# Redesigning a minibinder for a Parcubacteria phosphoglycerate mutase

The target is phosphoglycerate mutase from the Parcubacteria group, possibly a single domain of it.

Target sequence: MKIELIKNLVIVRHGLCTDFDEKGHFLQEPALNLEGTERVRKLAELLVSFIGTKIPFILSSSALRARQSAEIIAQRFGTTFDASDFLWTGSGGKVLGLDEHFEAALKVVESAESQVETLVLVAHQECVQWFPEFWGKKIGAGRNWANSEISCATAWFIDCVAKTMKHIKPS

Starting binder: SKKRYYIEMHFDGLYVIILFVIEGDDVTVASINVATPENGERINYGDSNSELSKAVIEIIKEAKDDEEILERLKELFKEFFGI

Predicted complex (target, then binder):
């Protein structure tokens, strides 16, 4: 698909999970907890008001918590999602250049045959924090798009035509 | 010119995520998020001005390669958390 024709970009931070089990053991692949699942459902309902009923292209991090979040959103829009390691930088003990990962994720989107108006990325703190500035530069938006954290199960909504950005959170 | 980096480490009961930027000779820390079994959630311990962030920046600037960065960071966080 041609990314220059995308009208809406939604960047979702996956739903809430816990990094350690009840015994204090680290979970490499934590699943969404009950609250996380419910909050992502509420987010999916709210997204309909921003992007309508047109089918988005959904690209998720390959992490379980992100894939579970993407599945909930995809079901609400009557579609599926794709997973990519280029939206997940976790796997223990690496210094990773994020700009290359963001470019690689966009190439996955470009390789898709269908053209859509809305791209949904379901990912992690680093994507939420810095992908907006990366994207804004590509579409000629201002240099000062937010580079801050947002809560799990919330999203940045970017109107690529108006070149505006809004934090979407369920009430 | 501006390059964005991510470090993720899990060791000795700590889950550490560091976001930093290199622009020319300048290194800045955007965040240092740490999770432990006790806090149940990630806590941000860093910005560009904290003593922990300054130590992280010095390691990034002085280390010869990524393996040295990761080893020195692990020792730093063990000391910081008293492990």

All structures and binding effects here are predictions from computer models, not measurements.

## Design 1: E8I/Y15K

The binder's Glu8, in strand 1, hydrogen-bonds backbone to backbone with target Gly93. Its Tyr15, in strand 2, rests against target Asp19, Phe20 and Phe26. What do isoleucine and lysine do here?

Prediction: Computed binding goes down. Ile8 keeps the backbone bond and adds packing. Lys15 forms a salt bridge with Asp19 but leaves Phe20 and approaches the target's positive Arg65, which may be the cost.

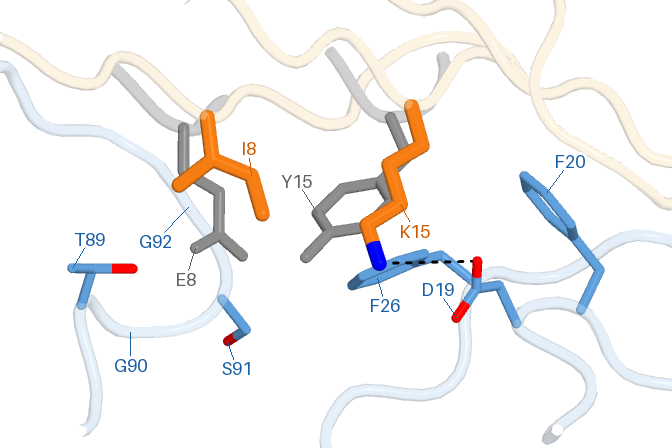
E8I/Y15K near target Asp19, Phe20, Phe26 and Thr89 to Gly92, with old side chains gray, new ones orange and target residues blue. Throughout, dashed lines are the polar contacts of just the one model drawn; only those that persist from model to model count as bonds in the text.

## Design 2: Y5R/R42E

Binder Tyr5 lies against target Gly97, while loop residue Arg42 pairs with target Asp19 near the positive Arg13 and Arg65. Does rearranging charges help?

Prediction: The pair underperforms the start in silico. Arg5 hydrogen-bonds to the backbone of target Val95 and Leu96, and Glu42 pairs with Arg13 but sits near the negative Asp19. Either change could be responsible.

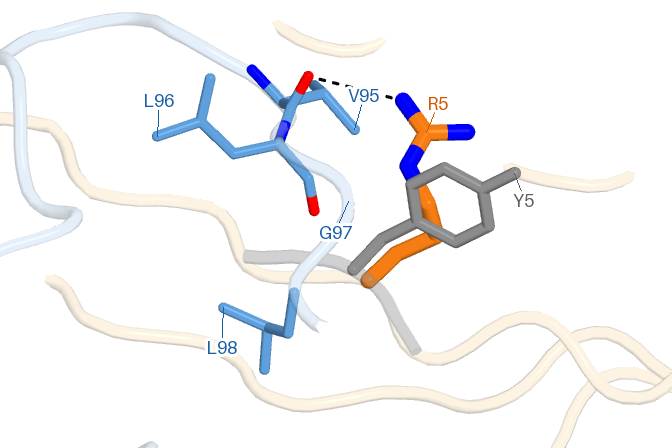
Y5R beside target Val95 to Leu98.

## Design 3: Y6I/G40P

Binder Tyr6 contacts target Thr89, Leu98 and Glu126 and bonds to the Leu96 backbone. Loop residue Gly40 only grazes target Thr18. How do isoleucine and proline fare?

Prediction: Predicted binding is improved, making this the best design so far. Ile6 keeps those contacts and also packs against Leu96. Pro40 settles on Thr18 and gains a backbone hydrogen bond with target Asp19. Isoleucine favors strands and proline stiffens loops, so both may contribute.

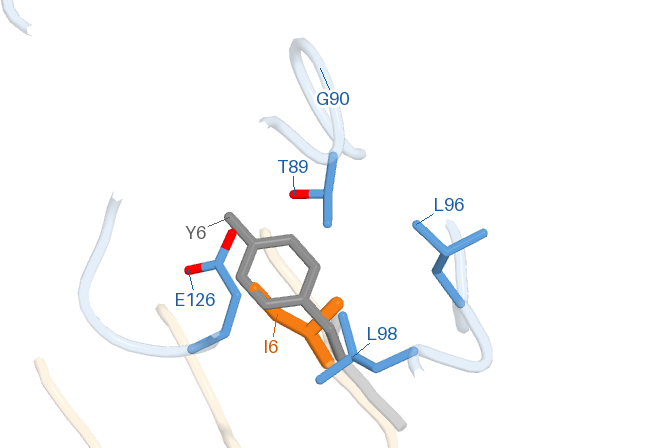
Y6I among target Thr89, Leu96, Leu98 and Glu126.

## Design 4: A30K/D66E

Binder Ala30, in strand 3, touches target Trp130, and Asp66, in helix 2, touches target Val95. Are longer side chains useful?

Prediction: Together they are predicted to be damaging. Both keep their partners and Glu66 reaches target Lys94, but binder Leu70 loses Val95 and hydrogen bonds elsewhere disappear. The extra length may shift the fit.

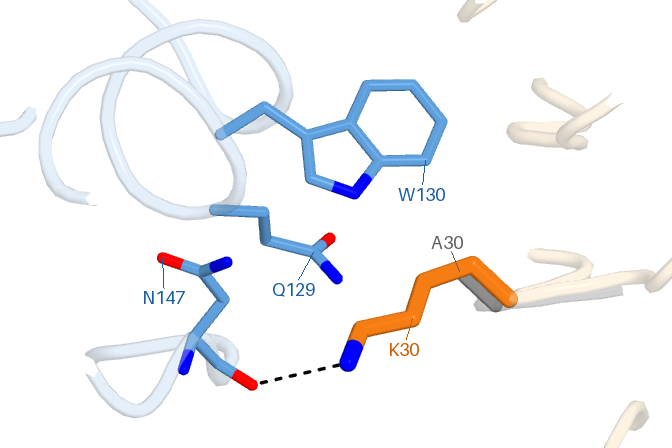
A30K near target Gln129, Trp130 and Asn147.

## Design 5: K2M/D66R

Binder Lys2 forms a salt bridge with target Glu133, and Asp66 lies against target Val95. What about methionine and arginine?

Prediction: Computed binding falls. Arg66 hydrogen-bonds to the Val95 backbone, but uncharged Met2 cannot keep the salt bridge, a plausible part of the loss.

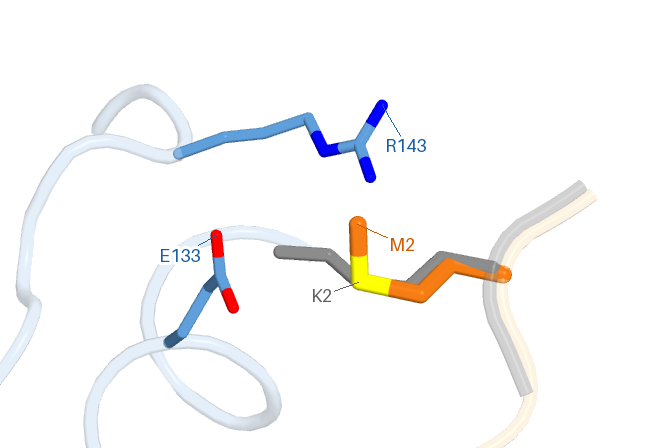
K2M near target Glu133 and Arg143.

## Design 6: I17V/L70V

Binder Ile17, in strand 2, touches target Gln125, while Leu70, in helix 2, meets target Lys94 and Val95. What if both shrink?

Prediction: The double valine outperforms the best design so far in silico and replaces it. Val17 has no steady contact and Val70 keeps only Lys94, but binder Glu8 gains hydrogen bonds with target Ser91. Less bulk may let strand 1 settle differently.

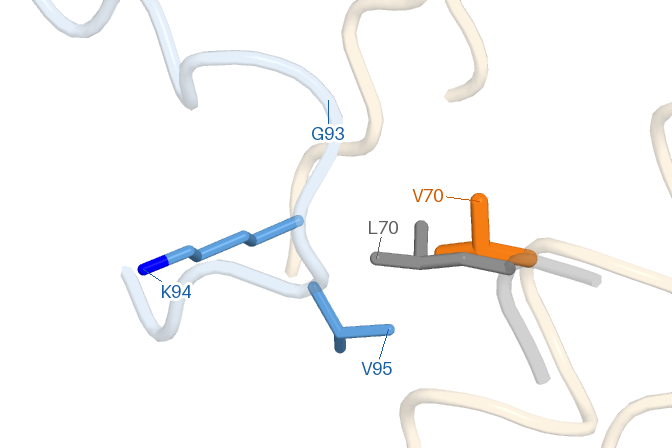
L70V beside target Gly93, Lys94 and Val95.

## Design 7: M9Q/L14F

Binder Met9 and Leu14 just brush target Gly93 and Phe20, respectively. Do these marginal contacts matter?

Prediction: Predicted binding is sharply reduced. Gln9 packs against Gly93, Phe14 stays peripheral, and binder Glu8 loses its Ser91 bonds. The contacts hardly explain so large a drop; the binder's own packing may suffer.

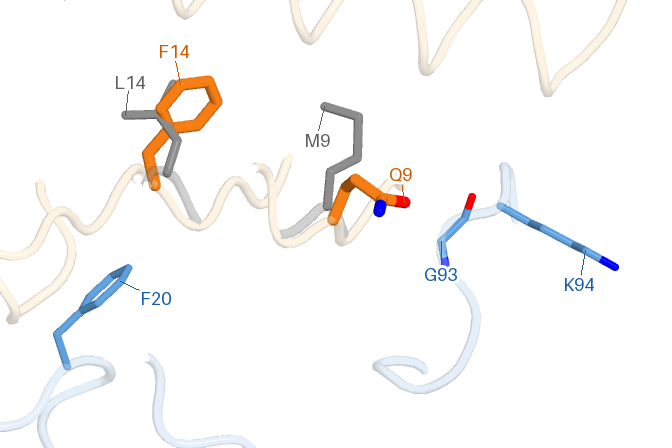
M9Q/L14F with target Phe20, Gly93 and Lys94.

## Design 8: V21W/P37I

Binder Val21, in strand 2, contacts target Trp130, and loop residue Pro37 contacts target Phe20 and Gly24. Is there room for larger hydrophobic groups?

Prediction: Computed binding drops steeply. Both replacements keep their partners, but binder Ala35 and Pro40 lose contacts with target Asp19. Tryptophan's bulk or the loss of proline's rigidity could displace this loop.

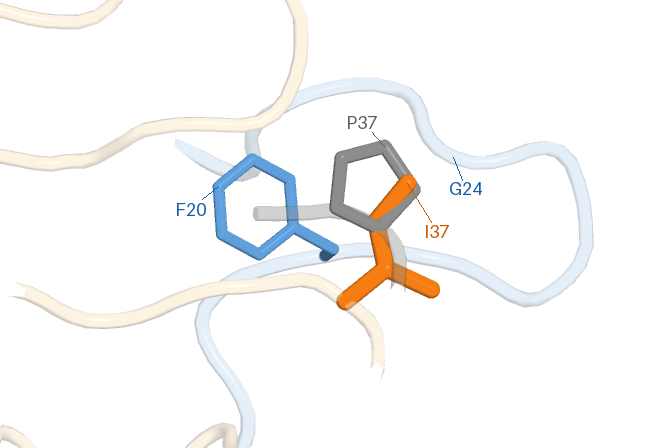
P37I against target Phe20 and Gly24.

## Design 9: I6K/P40G

Binder Ile6 packs against target Leu96 and Leu98, while Pro40 contacts target Thr18, Asp19 and Phe20. What happens with a lysine and the original glycine?

Prediction: The pair is predicted to be tolerated, without gain, so Ile6 and Pro40 stay. Lys6 keeps its backbone bond to Leu96, hydrogen-bonds to target Thr89 and pairs with target Glu126. That may offset Gly40's looser contact.

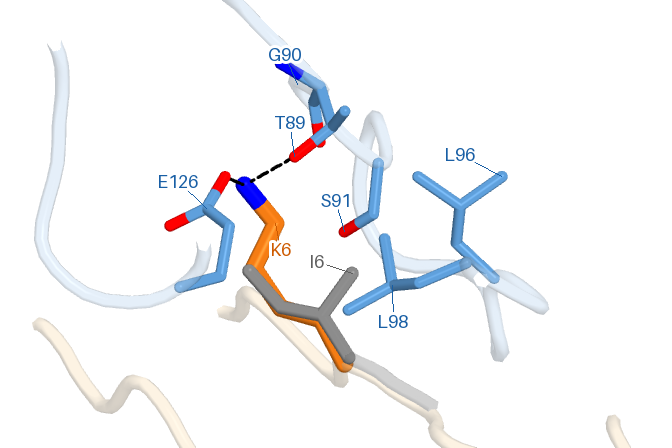
I6K among target Thr89, Leu96, Leu98 and Glu126.

## Design 10: A35M/D66L

Binder Ala35, in strand 3, sits against target Asp19 and Phe20, and Asp66 against target Val95. Does more hydrophobic surface pay?

Prediction: This design underperforms badly in silico. Both positions keep their partners, but binder Tyr15 loses Asp19 and Phe20, and Pro40 loses its backbone bond. Methionine may crowd them, though Leu66 could share the blame.

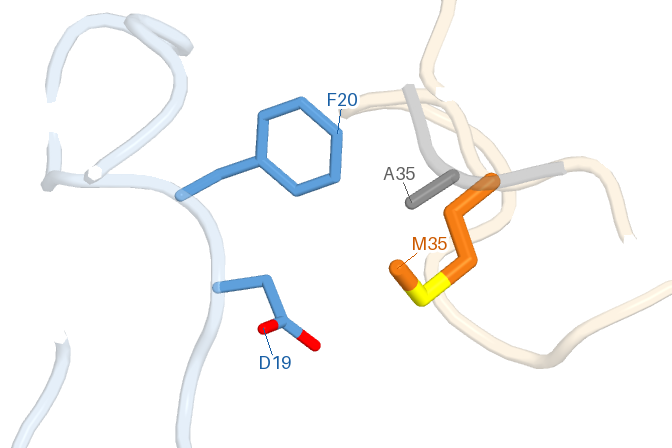
A35M against target Asp19 and Phe20.

## Design 11: E41V/R42E

In the binder's loop, Glu41 touches target Thr18 near the negative target Glu35. Arg42 pairs with target Asp19 but lies near target Arg13 and Arg65. How do valine and glutamate compare?

Prediction: The combination is predicted to be advantageous and becomes the best design so far. Val41 makes only glancing contacts, while Glu42 forms a salt bridge with Arg13. Relief of charge repulsion is a likely reason. R42E also appeared in the weaker Design 2, so its accompanying changes seem to matter.

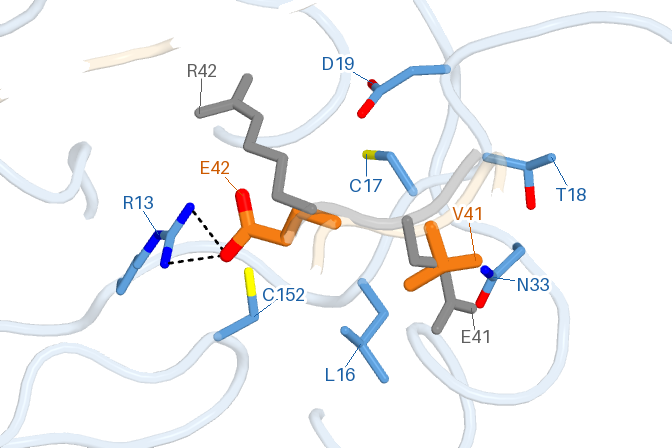
E41V/R42E near target Arg13, Thr18 and Asp19.

## Design 12: H10V/N33D

Binder His10, in strand 1, leans on target Phe26, and binder Asn33, in strand 3, hydrogen-bonds to target Gln125. Can valine and aspartate stand in?

Prediction: Predicted binding is essentially unchanged, and neither is kept. Val10 still touches Phe26. Asp33 trades its hydrogen bond for a salt bridge with target Arg13, perhaps an even exchange.

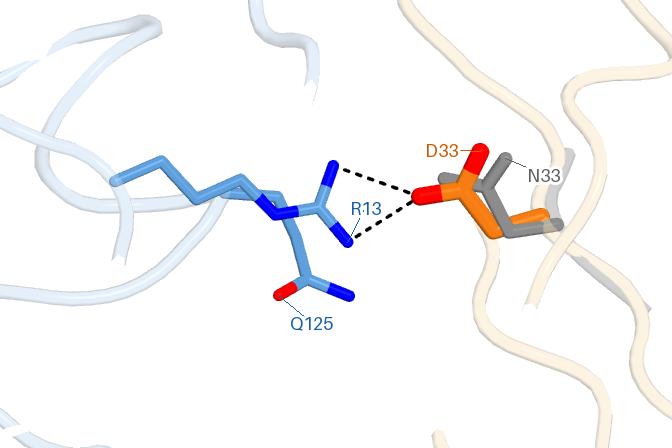
N33D with target Arg13 and Gln125.

## Design 13: Y15R/N33D

Binder Tyr15 covers target Asp19, Phe20 and Phe26, and binder Asn33 bonds to target Gln125. What if both become charged?

Prediction: Computed binding declines. Arg15 pairs with Asp19 but leaves Phe20 and nears target Arg65, while Asp33 only skims Gln125. Since N33D was tolerated in Design 12, suspicion falls on the arginine.

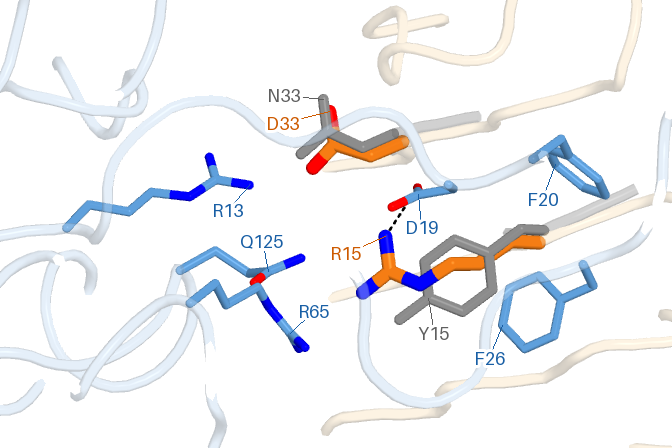
Y15R/N33D with target Arg13, Asp19, Phe20, Phe26, Arg65 and Gln125.

## Design 14: D47N/S48N

Binder loop residues Asp47 and Ser48 make no lasting target contact. Does asparagine at both make a difference?

Prediction: The design performs about the same in silico and is not adopted. Neither asparagine engages the target, which probably explains why.

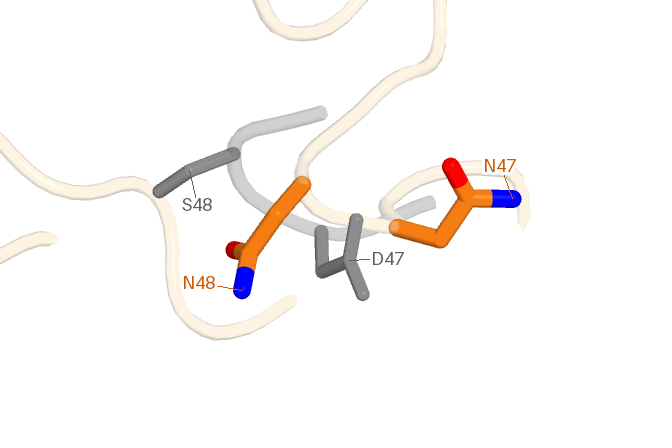
D47N/S48N, with no target residue close enough to draw.

## Design 15: Y15R/E67D

Binder Tyr15 rests on target Asp19, Phe20 and Phe26, whereas Glu67, in helix 2, has no steady partner. How do arginine and aspartate fare?

Prediction: Predicted binding is reduced. Asp67 stays out of contact. Arg15 again pairs with Asp19 close to target Arg65, making it the likelier cause.

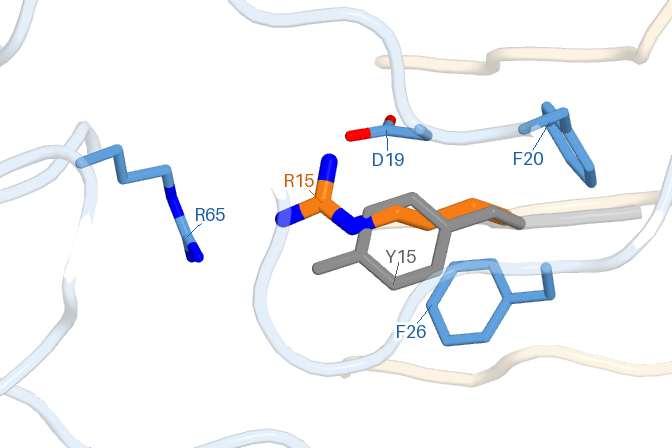
Y15R near target Asp19, Phe20, Phe26 and Arg65.

## Design 16: H10V/E67D

Binder His10 touches target Phe26, while Glu67 stays off the interface. What if both get smaller?

Prediction: Both are predicted to be tolerated, with no gain to carry forward. Val10 preserves the contact and Asp67 adds none, suggesting that Phe26 does not need histidine's ring.

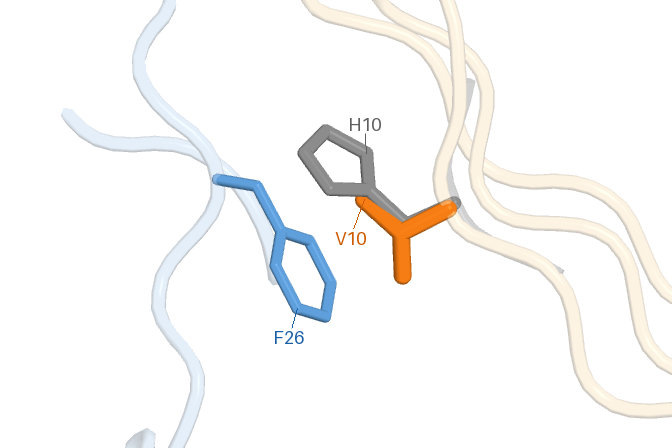
H10V beside target Phe26.

## Design 17: H10V/Y15R

Binder His10 and Tyr15 share target Phe26, with Tyr15 also reaching target Asp19 and Phe20. Can both rings go?

Prediction: Computed binding goes down. H10V was tolerated in Designs 12 and 16, which points to Y15R. Arg15 reaches both phenylalanines here and pairs with Asp19, so lost contact alone is not the explanation. Repulsion from target Arg65 and the missing aromatic ring fit every replacement tried at position 15.

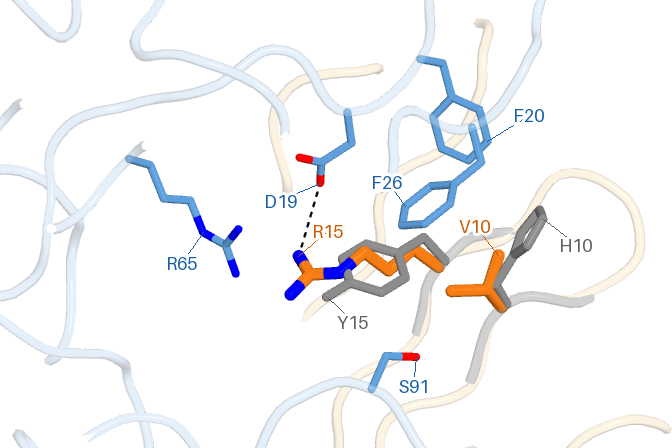
H10V/Y15R near target Asp19, Phe20, Phe26 and Arg65.

## Design 18: I7W/V17K

Binder Ile7 contacts target Val95, and Val17 now touches target Gln125. What do tryptophan and lysine bring?

Prediction: Predicted binding is about the same, so neither is kept. Trp7 moves onto target Gly93 and Lys94, hydrogen-bonding to the Gly93 backbone. Lys17 keeps Gln125 but approaches target Arg13, so gains and repulsion may cancel.

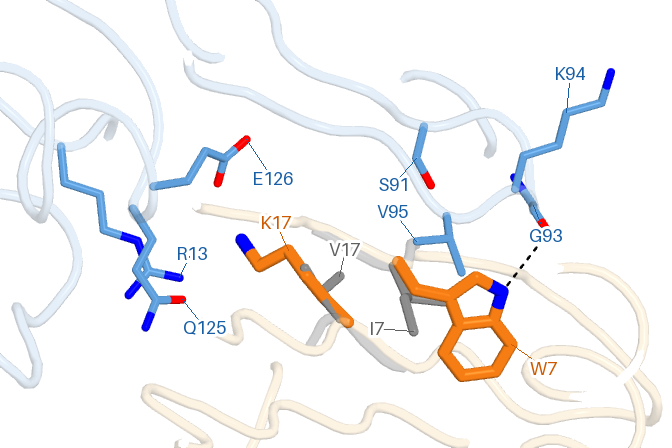
I7W/V17K with target Arg13, Gly93, Lys94, Val95 and Gln125.

## The final design

Design 11 is the best overall, carrying Y6I/I17V/G40P/E41V/R42E/L70V. Its predicted binding is far better than the start's, and its interface is modelled with confidence.

Final binder: SKKRYIIEMHFDGLYVVILFVIEGDDVTVASINVATPENPVEINYGDSNSELSKAVIEIIKEAKDDEEIVERLKELFKEFFGI

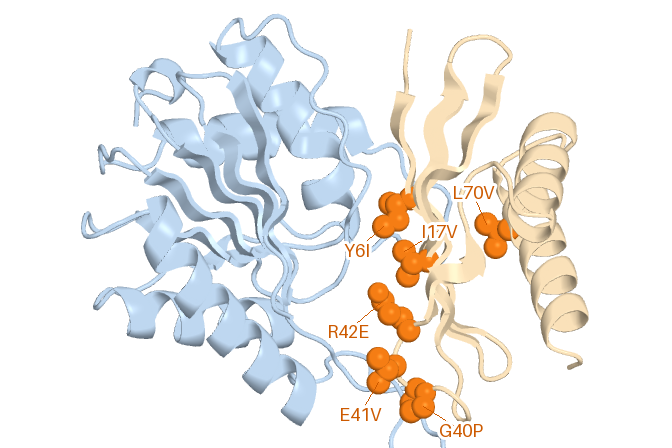
The final complex, with the target pale blue, the binder pale orange and side chains that differ from the start as orange spheres.

## What this target wants

The predictions favor a binder strand whose backbone pairs with target Leu98, Leu96 and Gly93 through positions 4, 6 and 8. Position 6 accommodates isoleucine or lysine. Positive Lys2 and Arg4 complement target Glu133, while binder Leu19, Val21 and Ala30 give target Trp130 a compact hydrophobic surface.

Around target Asp19, Phe20 and Phe26, the models favor aromatic Tyr15, small Ala35 and rigid Pro37, with more freedom at position 10. They also favor two pairs whose members were not tested alone: neutral Val41 with acidic Glu42 facing target Arg13, and the smaller valines at 17 and 70.

The clearest thing to avoid is a positive side chain at position 15, near target Arg65. Larger residues at 21, 30, 35 and 66, and replacements at 2, 5, 9, 14 and 37, also accompanied lower predicted binding, though always alongside another change.